Engineer: A protein surface rich in charges is costly to bind, because each polar group that loses its water needs a new partner, while the hydrophobic side chains between them need a close fit. Our target is a helix-turn-helix type 11 domain-containing protein from Thermoproteota.

The target sequence is: MLNEKDTHKVDIEERLERLEILLEKVLERISRLERILALNNDETARIASQLVVALALPAIEALEAARRVVAVTSSLEDPVSRSIVEVLADCEPLSISEITRRLRKLRGHASRTTVRKRLQILEKRGIVANIGTTARPLYTLTICIREDGEQNYE

The starting binder, a nanobody, is: QVQLQESGGGLVQAGGSLRVSCAASGRTSSLKAMAWFRQAPGKEREFLAAMFSGGGTQYGDSVRGRFTISRDYAKNSVDLQLDGLRPEDTAVYYCAAMVRLRPVGSVEAYAYWGQGTQVTVSS

Analyst: All structures and outcomes here are computed rather than measured, with each effect drawn from comparing predicted interfaces. Numbering runs sequentially along each chain, without an antibody scheme. Each round makes a substitution in the best binder so far, called the parent sequence. The starting nanobody has no reliable placement on the target.

Engineer: Does F52Y, in CDR2, make the nanobody bind better?

Analyst: No, it is predicted to bind worse. Tyrosine keeps the aromatic ring and adds a polar hydroxyl, but neither version docks convincingly, so contacts cannot explain the loss. F52 stays.

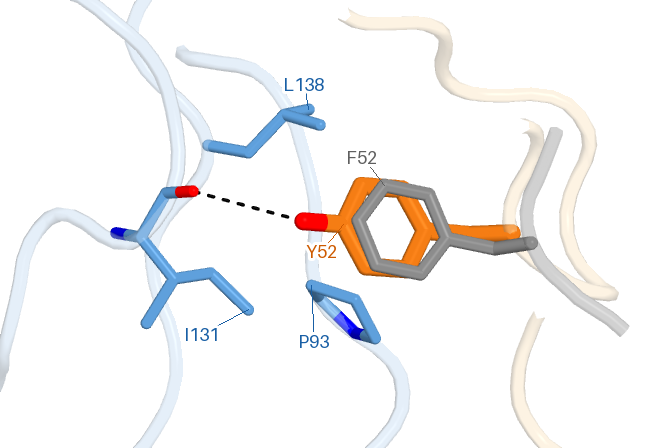
Binder F52Y near target P93, I131 and L138, with the old side chain in gray, the new one in orange and target residues in blue. These views use one predicted model apiece and draw its polar contacts as dashes; only those that persist from model to model count as bonds in the text.

Engineer: Does V104F, in CDR3, undermine the parent sequence?

Analyst: Yes, predicted binding weakens. A compact, branched side chain becomes a bulky ring, though with both placements uncertain I cannot point to a clash. Valine is retained.

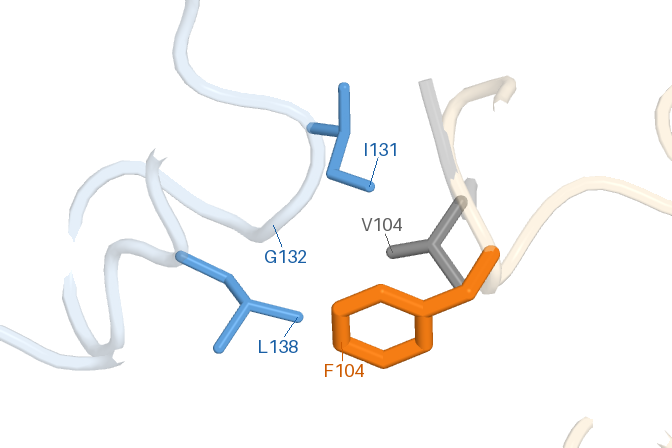
Binder V104F with target I131, G132 and L138.

Engineer: Does the R102K variant lose affinity?

Analyst: No, modelled affinity is about the same. Lysine preserves the positive charge at this CDR3 position, and the binding geometry remains unresolved. Without a gain, the parent sequence keeps arginine.

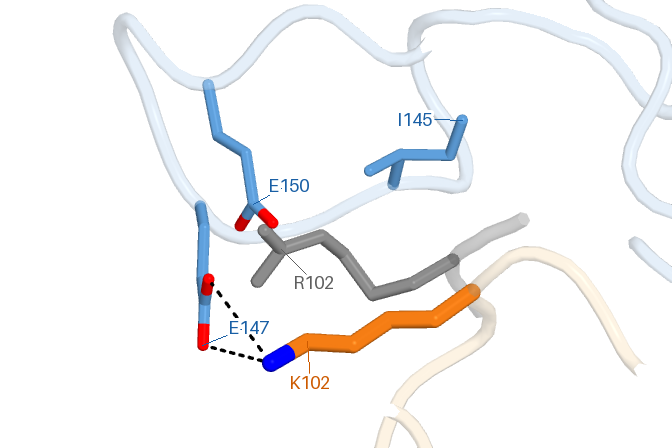
Binder R102K with target I145, E147 and E150.

Engineer: Could G54M boost binding?

Analyst: No, it is expected to reduce binding and is dropped. Methionine adds a long side chain to CDR2 and removes some of glycine's backbone freedom. Either could matter, but there are no dependable contacts to judge by.

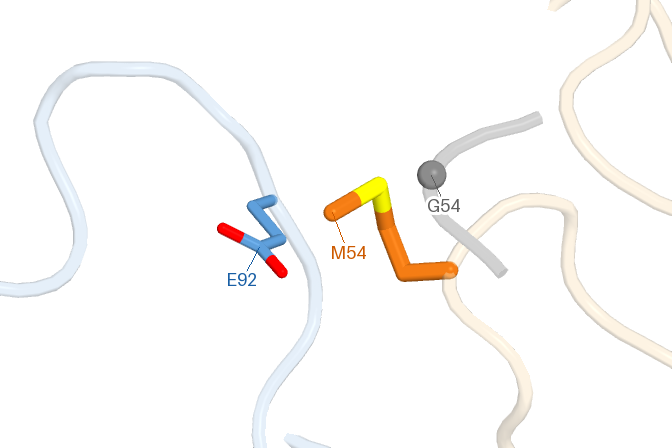
Binder G54M with target E92.

Engineer: Give me a call on V104M: keep, cut, or indifferent?

Analyst: Cut, as predicted binding worsens. Neither version has a settled position on the target. Flexible methionine loses ground just as rigid phenylalanine does, which suggests that hydrophobicity alone is not enough here.

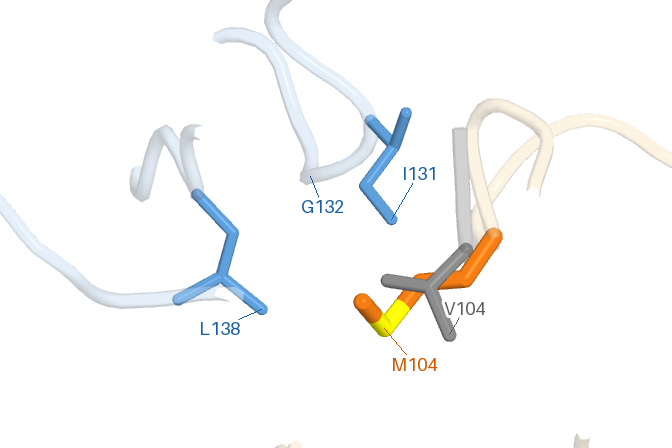
Binder V104M with target I131, G132 and L138, the old binder laid onto the new pose.

Engineer: What happens to affinity when S30N goes into CDR1?

Analyst: Computed affinity holds steady. The longer asparagine rests against target Y153, whereas serine has no contact that can be assigned with confidence. That contact brings no evident advantage, so S30 remains.

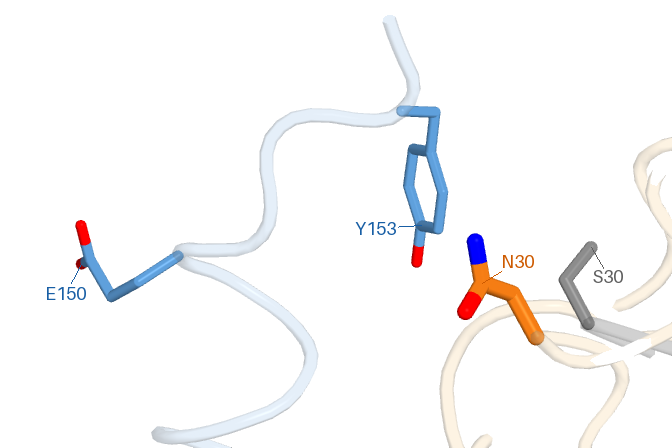
Binder S30N with target E150 and Y153.

Engineer: Does L101I, in CDR3, improve binding?

Analyst: No, modelled binding goes down, and leucine stays. Isoleucine has the same size but branches closer to the backbone. Shape may therefore matter, although neither complex is defined well enough to show how.

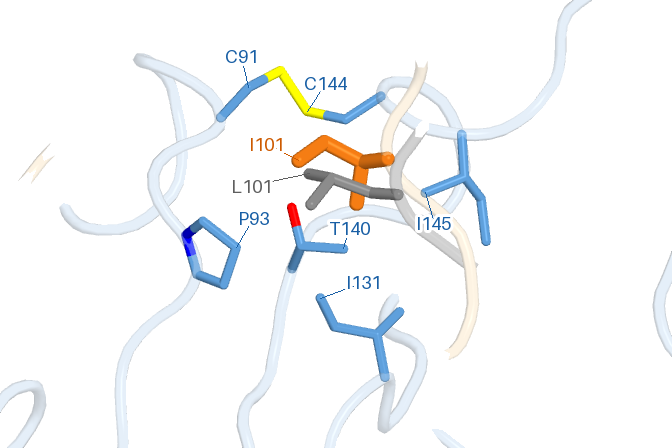
Binder L101I with target C91, P93, I131, T140, C144 and I145.

Engineer: Does V104L set the parent sequence back?

Analyst: Yes, it is predicted to weaken binding. Leucine adds just one carbon and moves the branch outward. Docking is again too uncertain to supply a reason, and the starting nanobody is still the parent sequence.

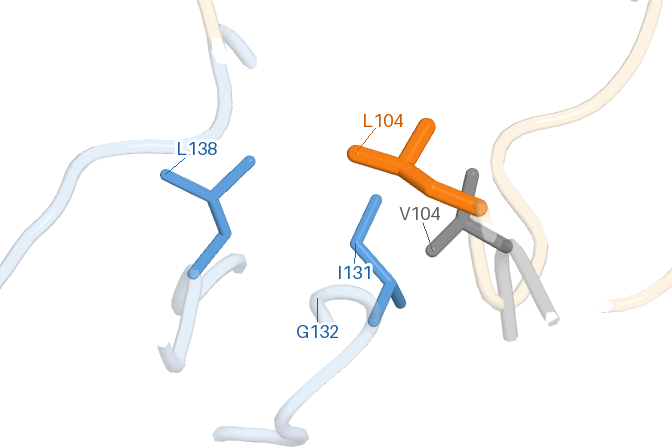
Binder V104L with target I131, G132 and L138.

Engineer: Does the P103I variant lose affinity?

Analyst: No, it gains predicted affinity and becomes the parent sequence. The nanobody now takes a definite position, with I103 of CDR3 just grazing target I131 and G132. So light a contact seems unlikely to explain the whole gain. Proline's ring restricts the backbone, and removing it may let the loop settle against the target.

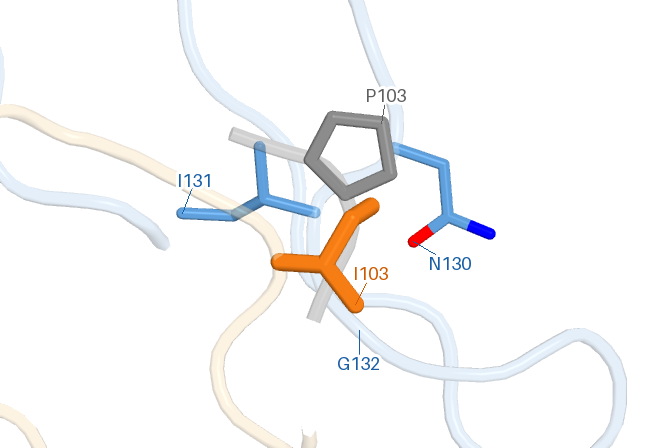
Binder P103I with target N130, I131 and G132.

Engineer: With I103 in place, could V104L boost binding?

Analyst: No, predicted binding drops sharply, so valine stays. In the parent sequence, the backbone of V104 hydrogen-bonds to the backbone of target I131. With leucine, the nanobody has no reliable placement. Valine is small and branches at its beta carbon, which favors the extended backbone often found in such pairings. Leucine, methionine and phenylalanine are all larger and lack that branch, a plausible reason for all their losses.

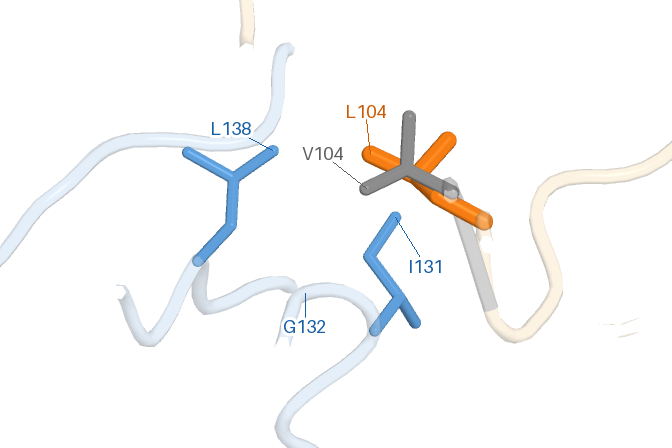
Binder V104L with target I131, G132 and L138.

Engineer: And L101I on this parent sequence: keep, cut, or indifferent?

Analyst: Cut, because computed binding is far worse. Binder L101 lies against target P93 and I131, and its backbone hydrogen-bonds to target D148. With isoleucine the docking becomes uncertain. Since the two are similarly hydrophobic, I infer that this nonpolar patch suits leucine's shape, consistent with the earlier round at this position.

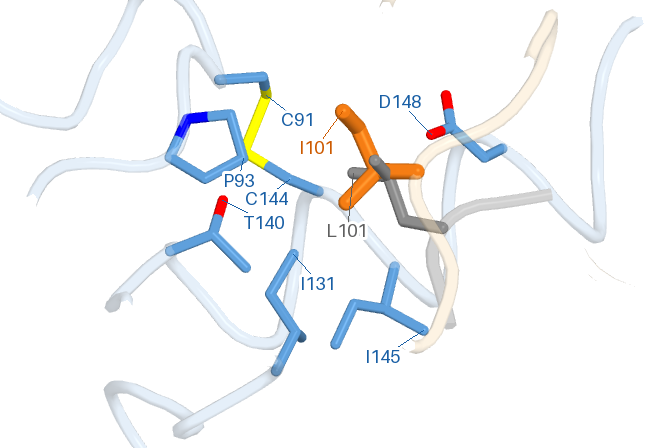
Binder L101I with target C91, P93, I131, T140, C144, I145 and D148.

Engineer: What happens to affinity with G55Y?

Analyst: It falls steeply in the prediction, and the substitution is discarded. G55 in CDR2 only brushes target E92, and the tyrosine variant has no well-defined binding mode. The loop may lack room for a ring, or it may need a bend that glycine makes easily.

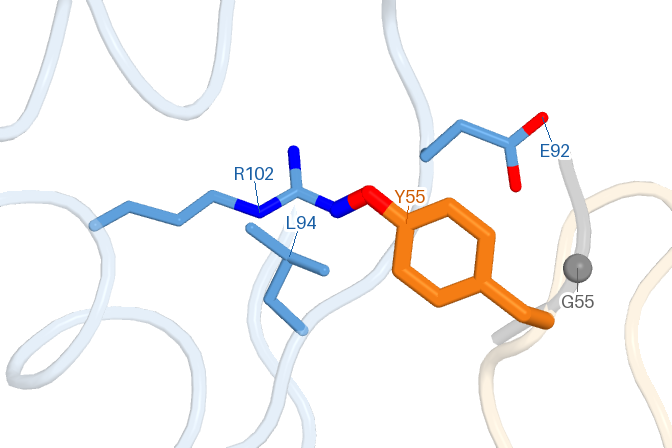
Binder G55Y with the target's E92, L94 and R102.

Engineer: Does G54S make the nanobody bind better?

Analyst: No, it is expected to bind worse, so glycine stays. The backbone of G54 hydrogen-bonds to target E92, while the serine variant cannot be placed with confidence. Small, polar serine and long, nonpolar methionine both do worse here, suggesting that glycine's flexibility helps turn this backbone toward the acid.

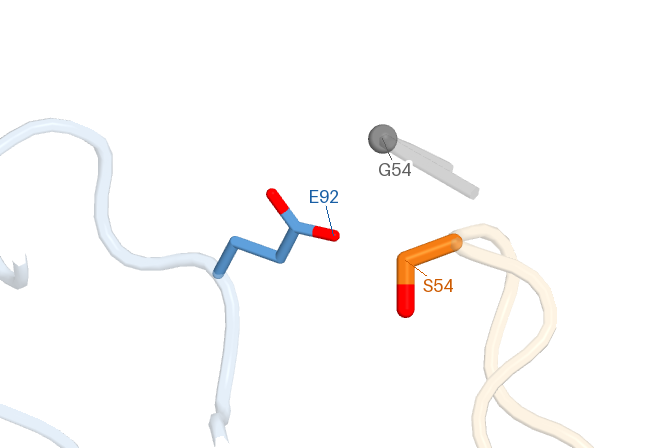
Binder G54S with target E92.

Engineer: Does S53G undermine what the parent sequence already does well?

Analyst: No, it builds on it, with better predicted binding, and is carried forward alongside P103I. This CDR2 residue makes only glancing contact with target E92 both before and after, so the contacts do not explain the gain. Glycine might ease the loop's conformation.

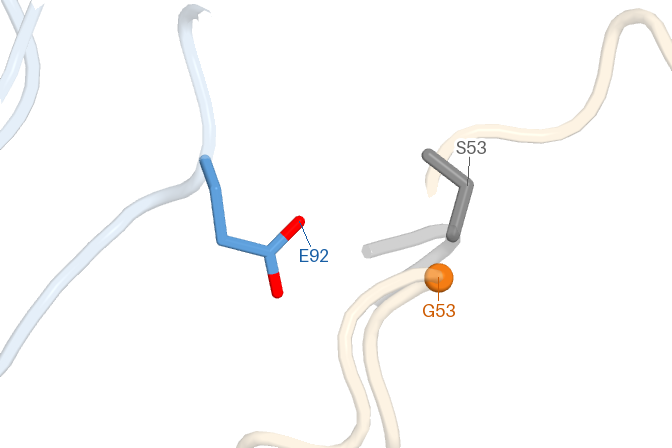
Binder S53G with target E92.

Engineer: Does the G56T variant lose affinity?

Analyst: No, it makes a large gain in modelled affinity and becomes the parent sequence. G56 in CDR2 hardly reaches target E92. Threonine hydrogen-bonds to that glutamate through both backbone and side chain, bonds to the backbone of target P93, and nestles against target E92 and L138. Neighboring binder G55 also gains a backbone hydrogen bond to E92.

Threonine offers a hydroxyl and a methyl group on one short side chain, which probably suits a spot where an acid lies close to a leucine. The new bonds could repay the glutamate for the water it loses.

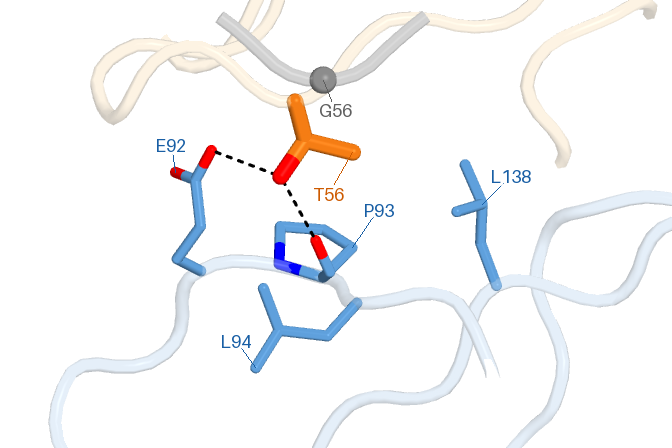
Binder G56T with target E92, P93, L94 and L138.

Engineer: Could F52L boost binding?

Analyst: No, it is predicted to reduce binding greatly, and phenylalanine stays. The ring sits against target P93 and I131, whereas leucine keeps only P93. The backbone hydrogen bonds from binder G55 and T56 to target E92 also disappear, as does the salt bridge from framework D61 to target R136. The ring seems to brace the wider interface. Given the earlier loss with tyrosine, an unsubstituted ring may be the best fit.

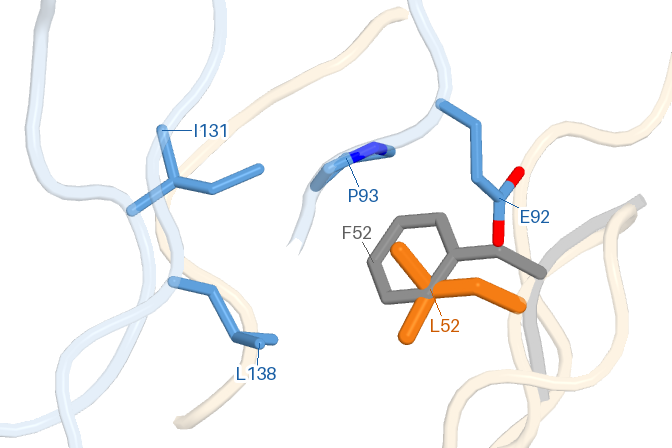
Binder F52L with target E92, P93, I131 and L138.

Engineer: Your call on I103L: keep, cut, or indifferent?

Analyst: Indifferent, as predicted binding is flat, so the parent sequence keeps isoleucine. Both side chains lean on target I131. Branching appears to matter less here than at binder position 101, which fits the idea that P103I helps partly by removing proline.

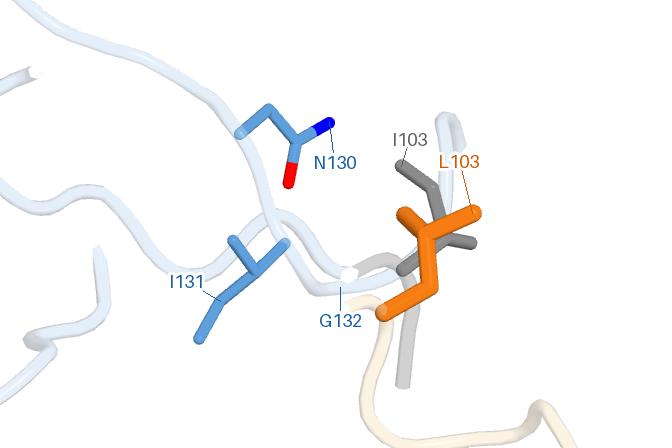
Binder I103L with target N130, I131 and G132.

Engineer: Which design comes out best overall?

Analyst: S53G+G56T+P103I, which has a confidently modelled interface and is predicted to bind far better than the starting nanobody.

Its sequence is: QVQLQESGGGLVQAGGSLRVSCAASGRTSSLKAMAWFRQAPGKEREFLAAMFGGGTTQYGDSVRGRFTISRDYAKNSVDLQLDGLRPEDTAVYYCAAMVRLRIVGSVEAYAYWGQGTQVTVSS

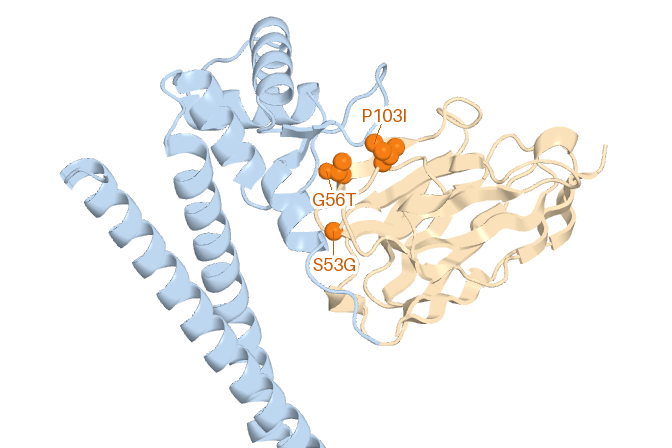
The whole final complex, with the target in pale blue, the binder in pale orange and the side chains that differ from the start as orange spheres.

Engineer: So what does this target want from a binder?

Analyst: At target E92, the predictions favor a glycine-rich CDR2 that offers hydrogen bonds. Binder G54, G55 and T56 supply them from the backbone, and T56 adds its hydroxyl while contacting target L138. Glycine is also preferred to serine at binder position 53.

Around target P93 and I131, they favor hydrophobic side chains of particular shapes. Binder F52 spans both residues, and L101 fits against target P93, T140 and C144. Isoleucine or leucine at binder position 103 covers I131, while compact V104 pairs with its backbone.

In the modelled complex, binder K32 and D61 form salt bridges with target D148 and R136 respectively, and binder Q58 bonds to the backbone of R136 and contacts L138. Binder R100 rests on D148 and R64 on R136, the latter bringing like charges close together. No round varies these positions, so their value is untested.

The predictions argue against serine or methionine at binder position 54, tyrosine at 55, proline at 103 and larger side chains at 104. They also disfavor even the conservative-looking swaps of F52 for tyrosine or leucine and of L101 for isoleucine.